# Antibody Fv substitutions against the RimO TRAM domain

The target was the TRAM domain of ribosomal protein uS12 methylthiotransferase RimO from Shewanella oneidensis.

Target sequence: ARFVGRTMDILIDDVDEEGAIGRSFADAPEIDGMVFINGETELEPGMLVRAVITHSDEHDLWAELVD

Starting heavy (VH) and light (VL) chains, each numbered sequentially: VH: EVQLVESGGGLVQPGGSLRLSCAASGFTFSDYQMNWVRQAPGKGLEWVGEIFDKDFGGTTHYAESVKGRFTISRDDSKNSLYLQMNSLKTEDTAVYYCAREASESDGGIYLNTGLDPWGQGTTVTVSS VL: DIVMTQTPLSLSVTPGQPASISCKSSQSLLLSNGYTLLNWVLQKPGQSPQRLIYEVSNRASGVPDRFSGSGSGTDFTLKISRVEAEDVGVYYCMQLLDYITFGQGTKLEIK

Computed backbone of the complex, before any changes:
Amino acid sequence: ARFVGRTMDILIDDVDEEGAIGRSFADAPEIDGMVFINGETELEPGMLVRAVITHSDEHDLWAELVD
Amino acid sequence: EVQLVESGGGLVQPGGSLRLSCAASGFTFSDYQMNWVRQAPGKGLEWVGEIFDKDFGGTTHYAESVKGRFTISRDDSKNSLYLQMNSLKTEDTAVYYCAREASESDGGIYLNTGLDPWGQGTTVTVSS
Amino acid sequence: DIVMTQTPLSLSVTPGQPASISCKSSQSLLLSNGYTLLNWVLQKPGQSPQRLIYEVSNRASGVPDRFSGSGSGTDFTLKISRVEAEDVGVYYCMQLLDYITFGQGTKLEIK
Repeated sequence: ARFVGRTMDILIDDVDEEGAIGRSFADAPEIDGMVFINGETELEPGMLVRAVITHSDEHDLWAELVD
Repeated sequence: EVQLVESGGGLVQPGGSLRLSCAASGFTFSDYQMNWVRQAPGKGLEWVGEIFDKDFGGTTHYAESVKGRFTISRDDSKNSLYLQMNSLKTEDTAVYYCAREASESDGGIYLNTGLDPWGQGTTVTVSS
Repeated sequence: DIVMTQTPLSLSVTPGQPASISCKSSQSLLLSNGYTLLNWVLQKPGQSPQRLIYEVSNRASGVPDRFSGSGSGTDFTLKISRVEAEDVGVYYCMQLLDYITFGQGTKLEIK
């Protein structure tokens, strides 16, 4: 199902010039794909951030930071 | 009929522990994110925490006021949600509600639309 | 944390007259995709809370059309066009952007 409006803690795995990639802070990694935070280049791997889901597809989630 | 029924409330001394249960019926429990919300006597509503459905790994999140003391868990085979409360304080005195995350579908997108339904609540009193 | 501030905290209304409740959030509840994560909840005397309005202006199933929600960003309003006896209770606004926070509640009474 495609969800919007869920807030979760995201552990940042990687950051490049287009944004940050992370996963929810969960112990079941085989369940899902990545959480993408477009345009976030100030984050660093290992950071834990709060983000709200704005878009999703079959495998992946897109989110924006919650202050 | 979609129903949520809380149980396990009671009187407990500060520093004690208590486990609340929420029995769900009328929907596929394993598909839904679930929440606990409390209401102190004569006060407003306060979110306690949540536990995600299986598709999101059963991930939990907590209000700062209860983090480290309360643990939310679920047993999908029993259609049951639990709240383990440890190191209880007098300010934890409240009616505790379980509530289901509501969603509305539009074009294959599910928007989180709050909490529906709510259970009838169970009362926890923390007093010396 | 996002703070939700309601005014007034208590409201006494003659049956048949309109009522209006304001809710302000400490930060915008608008997502970049256009959704605004603001709800209204009603708790009638002796009952559990129930969902009233979601996403600013959408009535939950079974909610009479005399209830309407409006607002944007940080400022939101719940209106009841003609208050009836069954509308008595406490109304809470509720944000869903940074987990969940409720306003203080507005107690509606009939006078």

All structures and binding outcomes described here were computed, not measured.

## Round 1: heavy Leu111→Phe

Heavy Leu111→Phe, in CDR-H3, underperformed the starting design in silico. The leucine had rested against target Val4, whereas the phenylalanine variant could not be placed reliably on the target. A rigid ring may have been too bulky for this small hydrophobic contact. The starting design remained the reference, the best design so far.

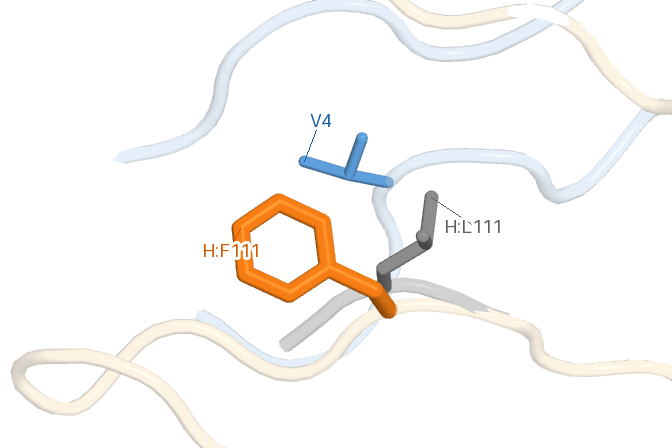
Heavy Leu111→Phe beside target Val4, with the old side chain in gray, the new one in orange and the target in blue. The close-ups each come from a single predicted structure, whose polar contacts are dashed; the text counts only contacts that most of the models share.

## Round 2: heavy Asp53→Tyr

With heavy Asp53→Tyr in CDR-H2, the design underperformed the reference by a wide margin in silico. The aspartate had formed a salt bridge with target Arg6, which a neutral tyrosine cannot make. No dependable binding mode emerged, plausibly because of the lost charge, the added bulk or both.

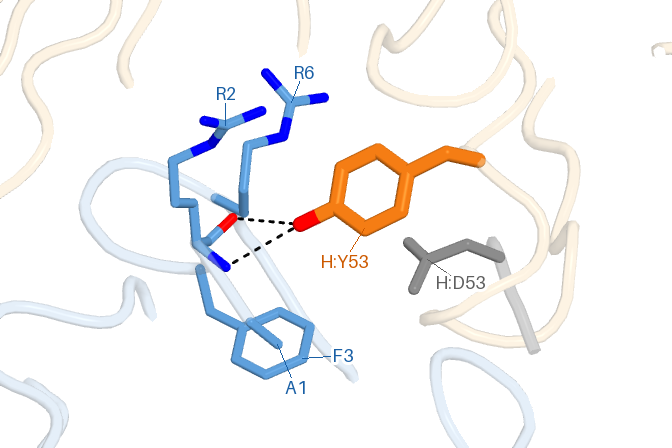
Heavy Asp53→Tyr with target Ala1, Arg2, Phe3 and Arg6.

## Round 3: heavy Gly57→Tyr

Heavy Gly57→Tyr, in CDR-H2, roughly matched the reference in silico and was not kept. Glycine had only grazed target Ala28 and Ile31. Tyrosine lay against target Phe25 and Ala28 and hydrogen-bonded to the latter's backbone. Losses elsewhere, including the contacts of heavy Tyr110 with target Arg2, may have offset these gains.

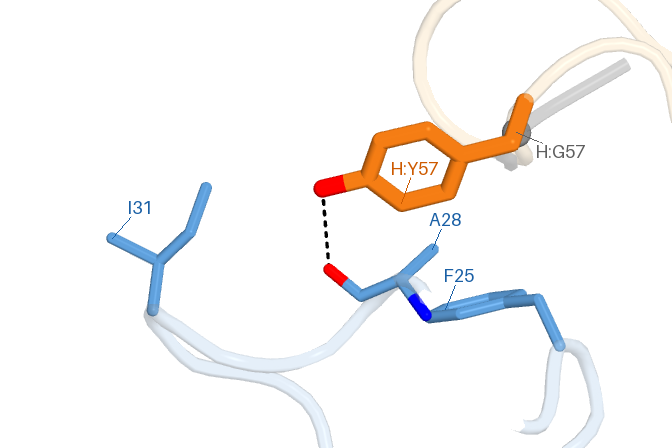
Heavy Gly57→Tyr with target Phe25, Ala28 and Ile31.

## Round 4: light Ser32→Arg

The CDR-L1 substitution light Ser32→Arg probably underperformed the reference in silico. Serine had hydrogen-bonded to target Glu64 through both its backbone and its hydroxyl. Although arginine complements glutamate in charge, the variant gave no trustworthy complex. Its long side chain may have been a poor fit for such a close-range interaction.

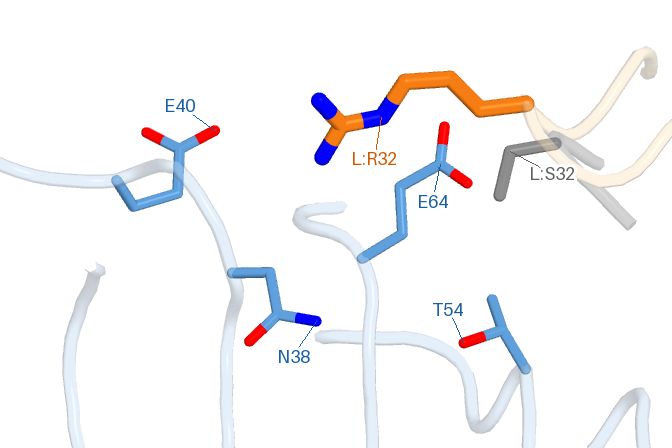
Light Ser32→Arg with target Asn38, Glu40, Thr54 and Glu64.

## Round 5: light Leu31→Tyr

Light Leu31→Tyr, also in CDR-L1, underperformed in silico. Leucine had covered Val52 and Thr54 on a target strand, and with tyrosine the antibody's placement became uncertain. This patch may suit an aliphatic side chain better than a larger ring with a polar tip.

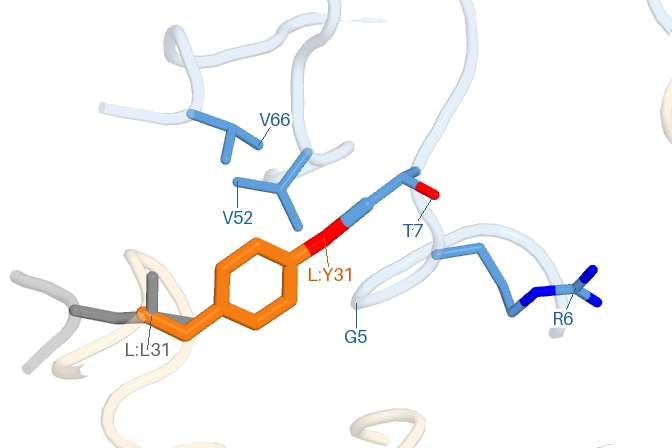
Light Leu31→Tyr with target Gly5, Arg6, Thr7, Val52 and Val66, the old binder overlaid on the new pose.

## Round 6: light Leu30→Tyr

In silico, light Leu30→Tyr in CDR-L1 performed on a par with the reference, and it was not retained. Both side chains merely brushed target Glu64. The position apparently lay too near the edge of the interface for a larger residue to matter.

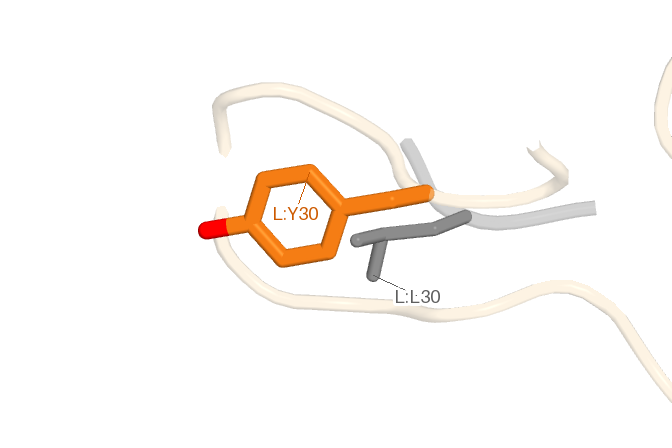
Light Leu30→Tyr, with no target residue near enough to be drawn.

## Round 7: heavy Phe52→Tyr

Heavy Phe52→Tyr, in CDR-H2, made little difference in silico, so the reference stood. The ring still sat against target Arg6 and Met8, and the tyrosine added a hydrogen bond to the backbone of target Thr7. Meanwhile, some packing elsewhere was lost and light Asp98 approached the similarly charged target Asp67, which may have cancelled any benefit.

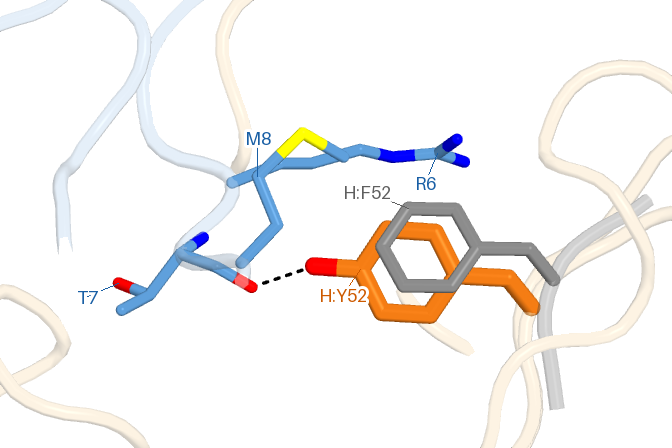
Heavy Phe52→Tyr with target Arg6, Thr7 and Met8.

## Round 8: light Ser32→Tyr

Light Ser32→Tyr probably underperformed the reference in silico. The backbone hydrogen bond to target Glu64 survived, but the side-chain bond gave way to packing against that glutamate. Together with the arginine result, this tentatively suggested that the position favored a small hydrogen-bond donor.

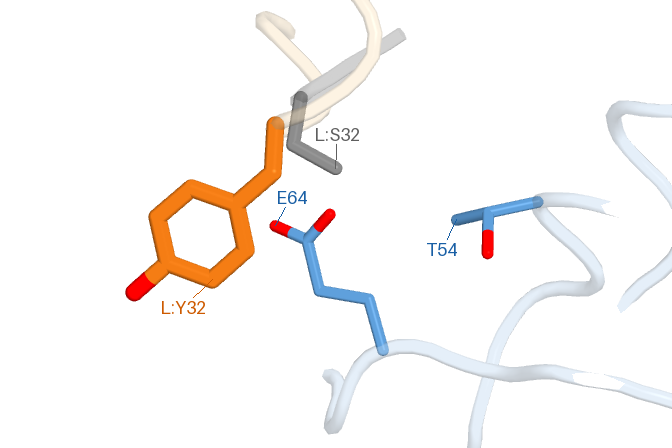
Light Ser32→Tyr with target Thr54 and Glu64.

## Round 9: heavy Tyr110→Glu

Heavy Tyr110→Glu, in CDR-H3, outperformed the reference in silico and was carried forward. Tyrosine had leaned on target Ala1 and Arg2 while its backbone paired with target Arg2 and Val4. Glutamate kept only the backbone bond to Val4. Elsewhere, heavy His61 replaced light Tyr99 as the hydrogen-bond partner of target Asp9.

These contacts did not readily explain the gain. A negative charge near target Arg2 may have helped, although this model showed no salt bridge between them.

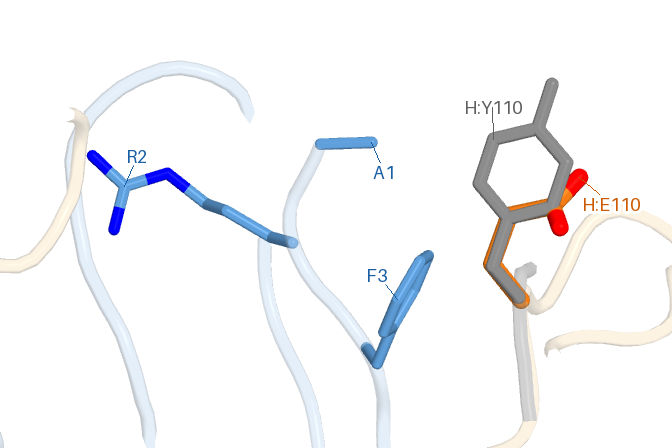
Heavy Tyr110→Glu with target Ala1, Arg2 and Phe3.

## Round 10: heavy Asp53→Glu

The design with heavy Asp53→Glu outperformed its predecessor in silico and became the reference. Both acids formed a salt bridge with target Arg6, so the type of contact was unchanged. Glutamate's extra methylene may have allowed a more comfortable geometry while preserving the charge that tyrosine had removed in round 2.

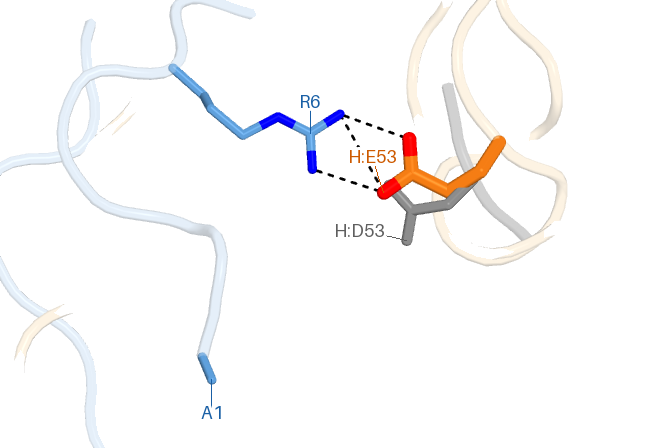
Heavy Asp53→Glu with target Ala1 and Arg6.

## Round 11: light Tyr99→Pro

Light Tyr99→Pro, in CDR-L3, came out about level with the reference in silico and was not adopted. Tyrosine had rested on target Arg50, while proline made no consistent contact, and light Leu97 lost its packing against target Val52 and Val66. New salt bridges, from heavy Glu50 to target Arg50 and from heavy Glu53 to target Arg2, may have compensated.

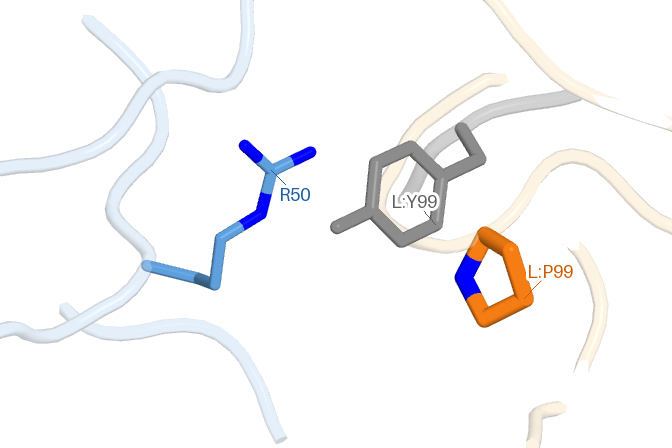
Light Tyr99→Pro with target Arg50.

## Round 12: heavy Glu101→Gln

Heavy Glu101→Gln, in CDR-H3, left performance essentially unchanged in silico, and the reference stayed as it was. This glutamate had formed a salt bridge with target Arg6 in the starting design but by now hardly reached it. Glutamine made no lasting contact. The charge seemed dispensable, perhaps because heavy Glu53 already engaged that arginine.

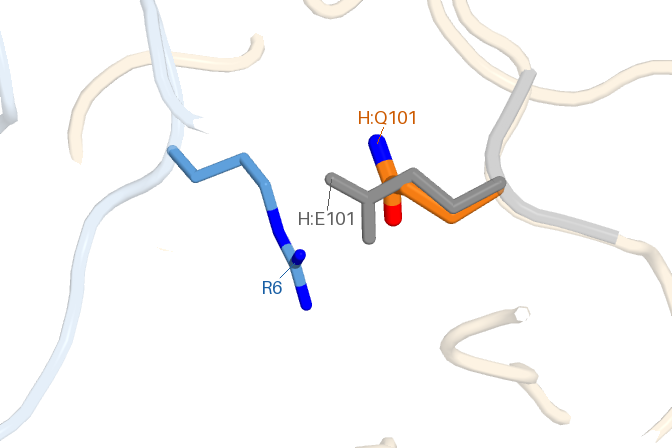
Heavy Glu101→Gln with target Arg6.

## Round 13: heavy Glu53→Asp, Glu110→Leu and Asn112→Thr

Together, heavy Glu53→Asp, Glu110→Leu and Asn112→Thr greatly underperformed the reference in silico. Heavy Asp53 kept the salt bridge to target Arg6. Heavy Glu110 had lain against target Ala1 and Arg2 in the reference, whereas leucine touched target Ala1 and Phe3 and made a backbone bond with target Val4.

Heavy Thr112 preserved the backbone pairing with target Val4 and the packing on target Gly5, but lost asparagine's hydrogen bond to the Gly5 backbone. That loss and the removal of an acid near target Arg2 were plausible causes, though the round could not separate the three substitutions.

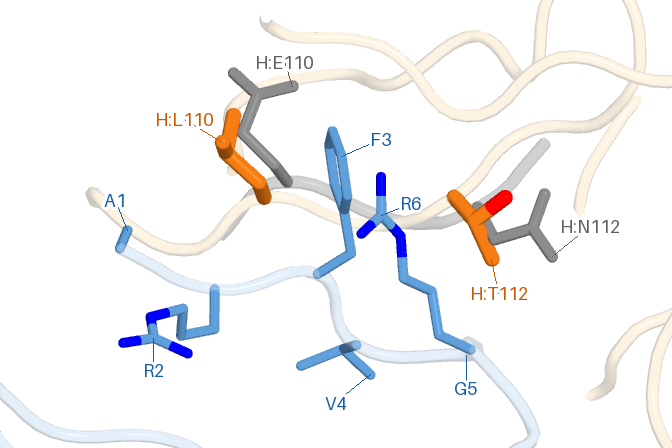
Heavy Glu110→Leu and Asn112→Thr with target residues Ala1 through Arg6.

## Round 14: heavy Glu53→Asp, Ser105→Tyr and Thr113→Ser

The combination of heavy Glu53→Asp, Ser105→Tyr and Thr113→Ser roughly equalled the reference in silico and was not kept. Aspartate again paired with target Arg6, and neither CDR-H3 position, 105 or 113, steadily touched the target before or after. Extra packing by heavy Phe56 may have made up for the shorter acid. The result suggested that heavy Asp53 alone did not account for the large drop in round 13.

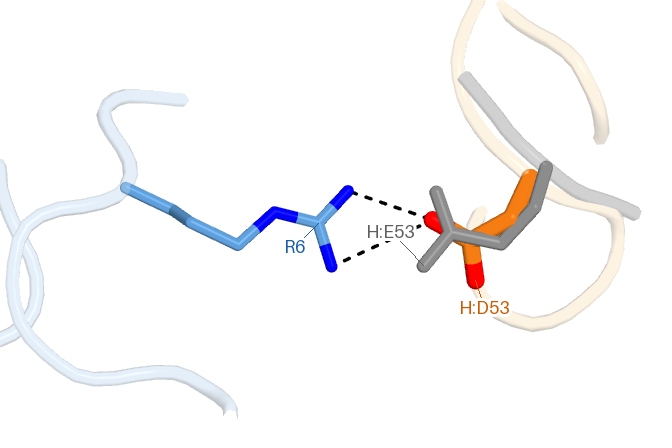
Heavy Glu53→Asp with target Arg6.

## Round 15: heavy Lys54→Asn, Glu101→Gln and Ser105→Tyr

Heavy Lys54→Asn, Glu101→Gln and Ser105→Tyr jointly outperformed the reference in silico, and all three were carried forward. Their direct contacts were sparse. In CDR-H2, Asn54 skimmed target Asp27, where lysine had made no stable contact. Heavy Gln101, like the glutamate, scarcely reached target Arg6, and heavy Tyr105 had no steady partner.

Elsewhere, heavy Gly108 gained a backbone bond with target Ala1, and heavy Glu110 gained a salt bridge with target Arg2 and a hydrogen bond to the backbone of target Phe3. The benefit may thus have come indirectly, from better seating of CDR-H3, and could not be assigned to one substitution.

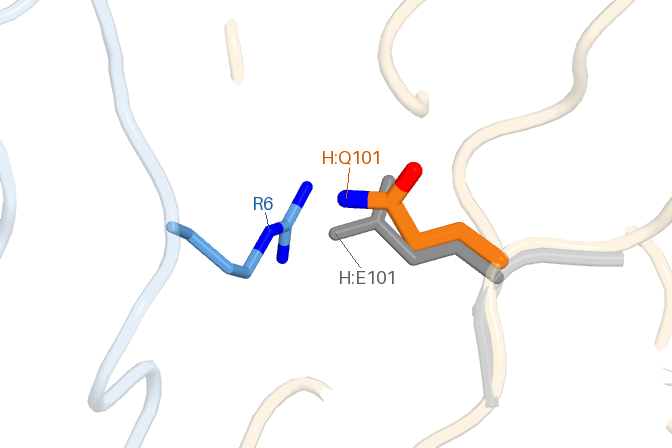
Heavy Glu101→Gln with target Arg6.

## Round 16: heavy Phe52→Tyr, heavy Asn112→Tyr and light Leu31→Asn

A design combining heavy Phe52→Tyr, heavy Asn112→Tyr and light Leu31→Asn underperformed the reference severely in silico. The antibody shifted on the target, and heavy Tyr52 met target Met8 and Asp9 instead of Arg6 and Met8. Heavy Tyr112 exchanged asparagine's contacts with target Val4 and Gly5 for a hydrogen bond to the backbone of target Thr7. Light Asn31 lost leucine's hold on target Val52 and Thr54.

Since heavy Phe52→Tyr alone had been neutral in an earlier background, the other two substitutions were likelier causes, but neither was tested alone.

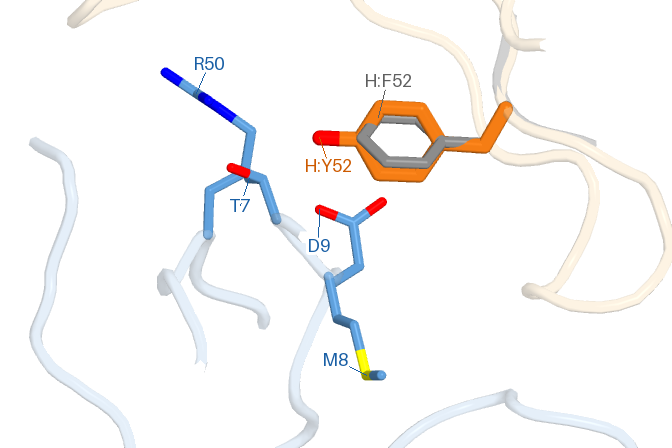
Heavy Phe52→Tyr with target Thr7, Met8, Asp9 and Arg50, the old binder overlaid on the new pose.

## Round 17: heavy Asp55→Tyr

Heavy Asp55→Tyr, in CDR-H2, probably underperformed the reference in silico. Aspartate had sat near two like charges, target Asp27 and Glu30, but it had also made a backbone bond with target Asp27 and rested on target Ala28. Tyrosine instead lay against target Phe3 and Ile31, while heavy Phe56 lost contact with target Ala26 and Ile31, and heavy Thr59 with target Phe25. Disturbing the loop's fit may have cost more than relieving the repulsion gained.

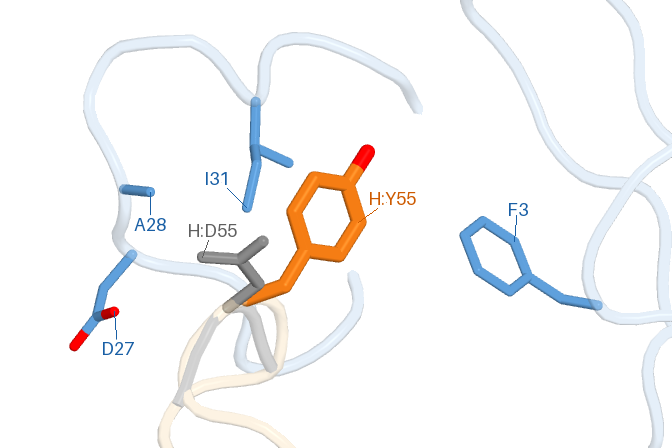
Heavy Asp55→Tyr with target Phe3, Asp27, Ala28 and Ile31.

## The resulting design

The best design was that of round 15, which far outperformed the start in silico and had a confidently predicted interface. It carried heavy Asp53→Glu, Lys54→Asn, Glu101→Gln, Ser105→Tyr and Tyr110→Glu, with the light chain unchanged.

Final sequences: VH: EVQLVESGGGLVQPGGSLRLSCAASGFTFSDYQMNWVRQAPGKGLEWVGEIFENDFGGTTHYAESVKGRFTISRDDSKNSLYLQMNSLKTEDTAVYYCARQASEYDGGIELNTGLDPWGQGTTVTVSS VL: DIVMTQTPLSLSVTPGQPASISCKSSQSLLLSNGYTLLNWVLQKPGQSPQRLIYEVSNRASGVPDRFSGSGSGTDFTLKISRVEAEDVGVYYCMQLLDYITFGQGTKLEIK

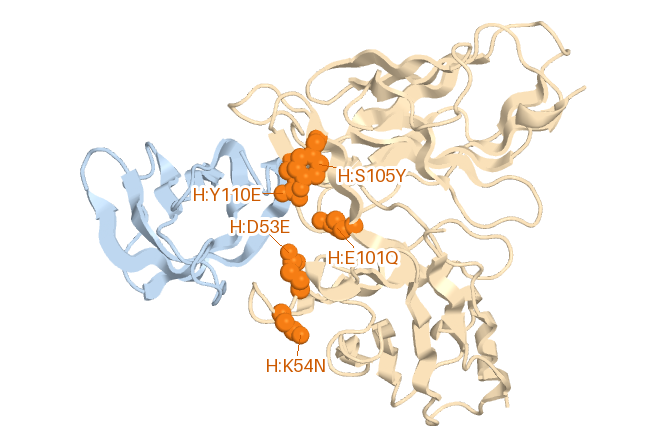
The whole final complex, with the target in pale blue, the binder in pale orange and the side chains that differ from the start as orange spheres.

## What this target wants from a binder

The predictions favored acids facing the target's N-terminal arginines: heavy Glu53 for target Arg6 and heavy Glu110 for target Arg2. Aspartate also made the bridge at heavy 53, though glutamate did better in the direct comparison. CDR-H3 followed the same target segment through backbone hydrogen bonds, with heavy Ile109 and Leu111 against target Val4 and heavy Asn112 bonded to target Gly5. Both combinations that replaced this asparagine fared far worse.

Around that core, the models favored aromatic packing from heavy Phe52 and Phe56 on target Met8, an aliphatic light Leu31 on target Val52 and Thr54, and probably a small polar light Ser32 at target Glu64. Heavy Asp55 was probably worth keeping despite its acidic neighbors. Light Leu97 packed against target Val52 and Val66, and light Asp98 paired with target Arg50, though neither was varied.

The predictions argued against aromatic replacements at heavy 53, heavy 111 and light 31, and less firmly against large side chains at light 32 and heavy 55. Tyrosine was tolerated at heavy 52, heavy 57 and light 30, but brought no predicted gain in binding even where it added contacts.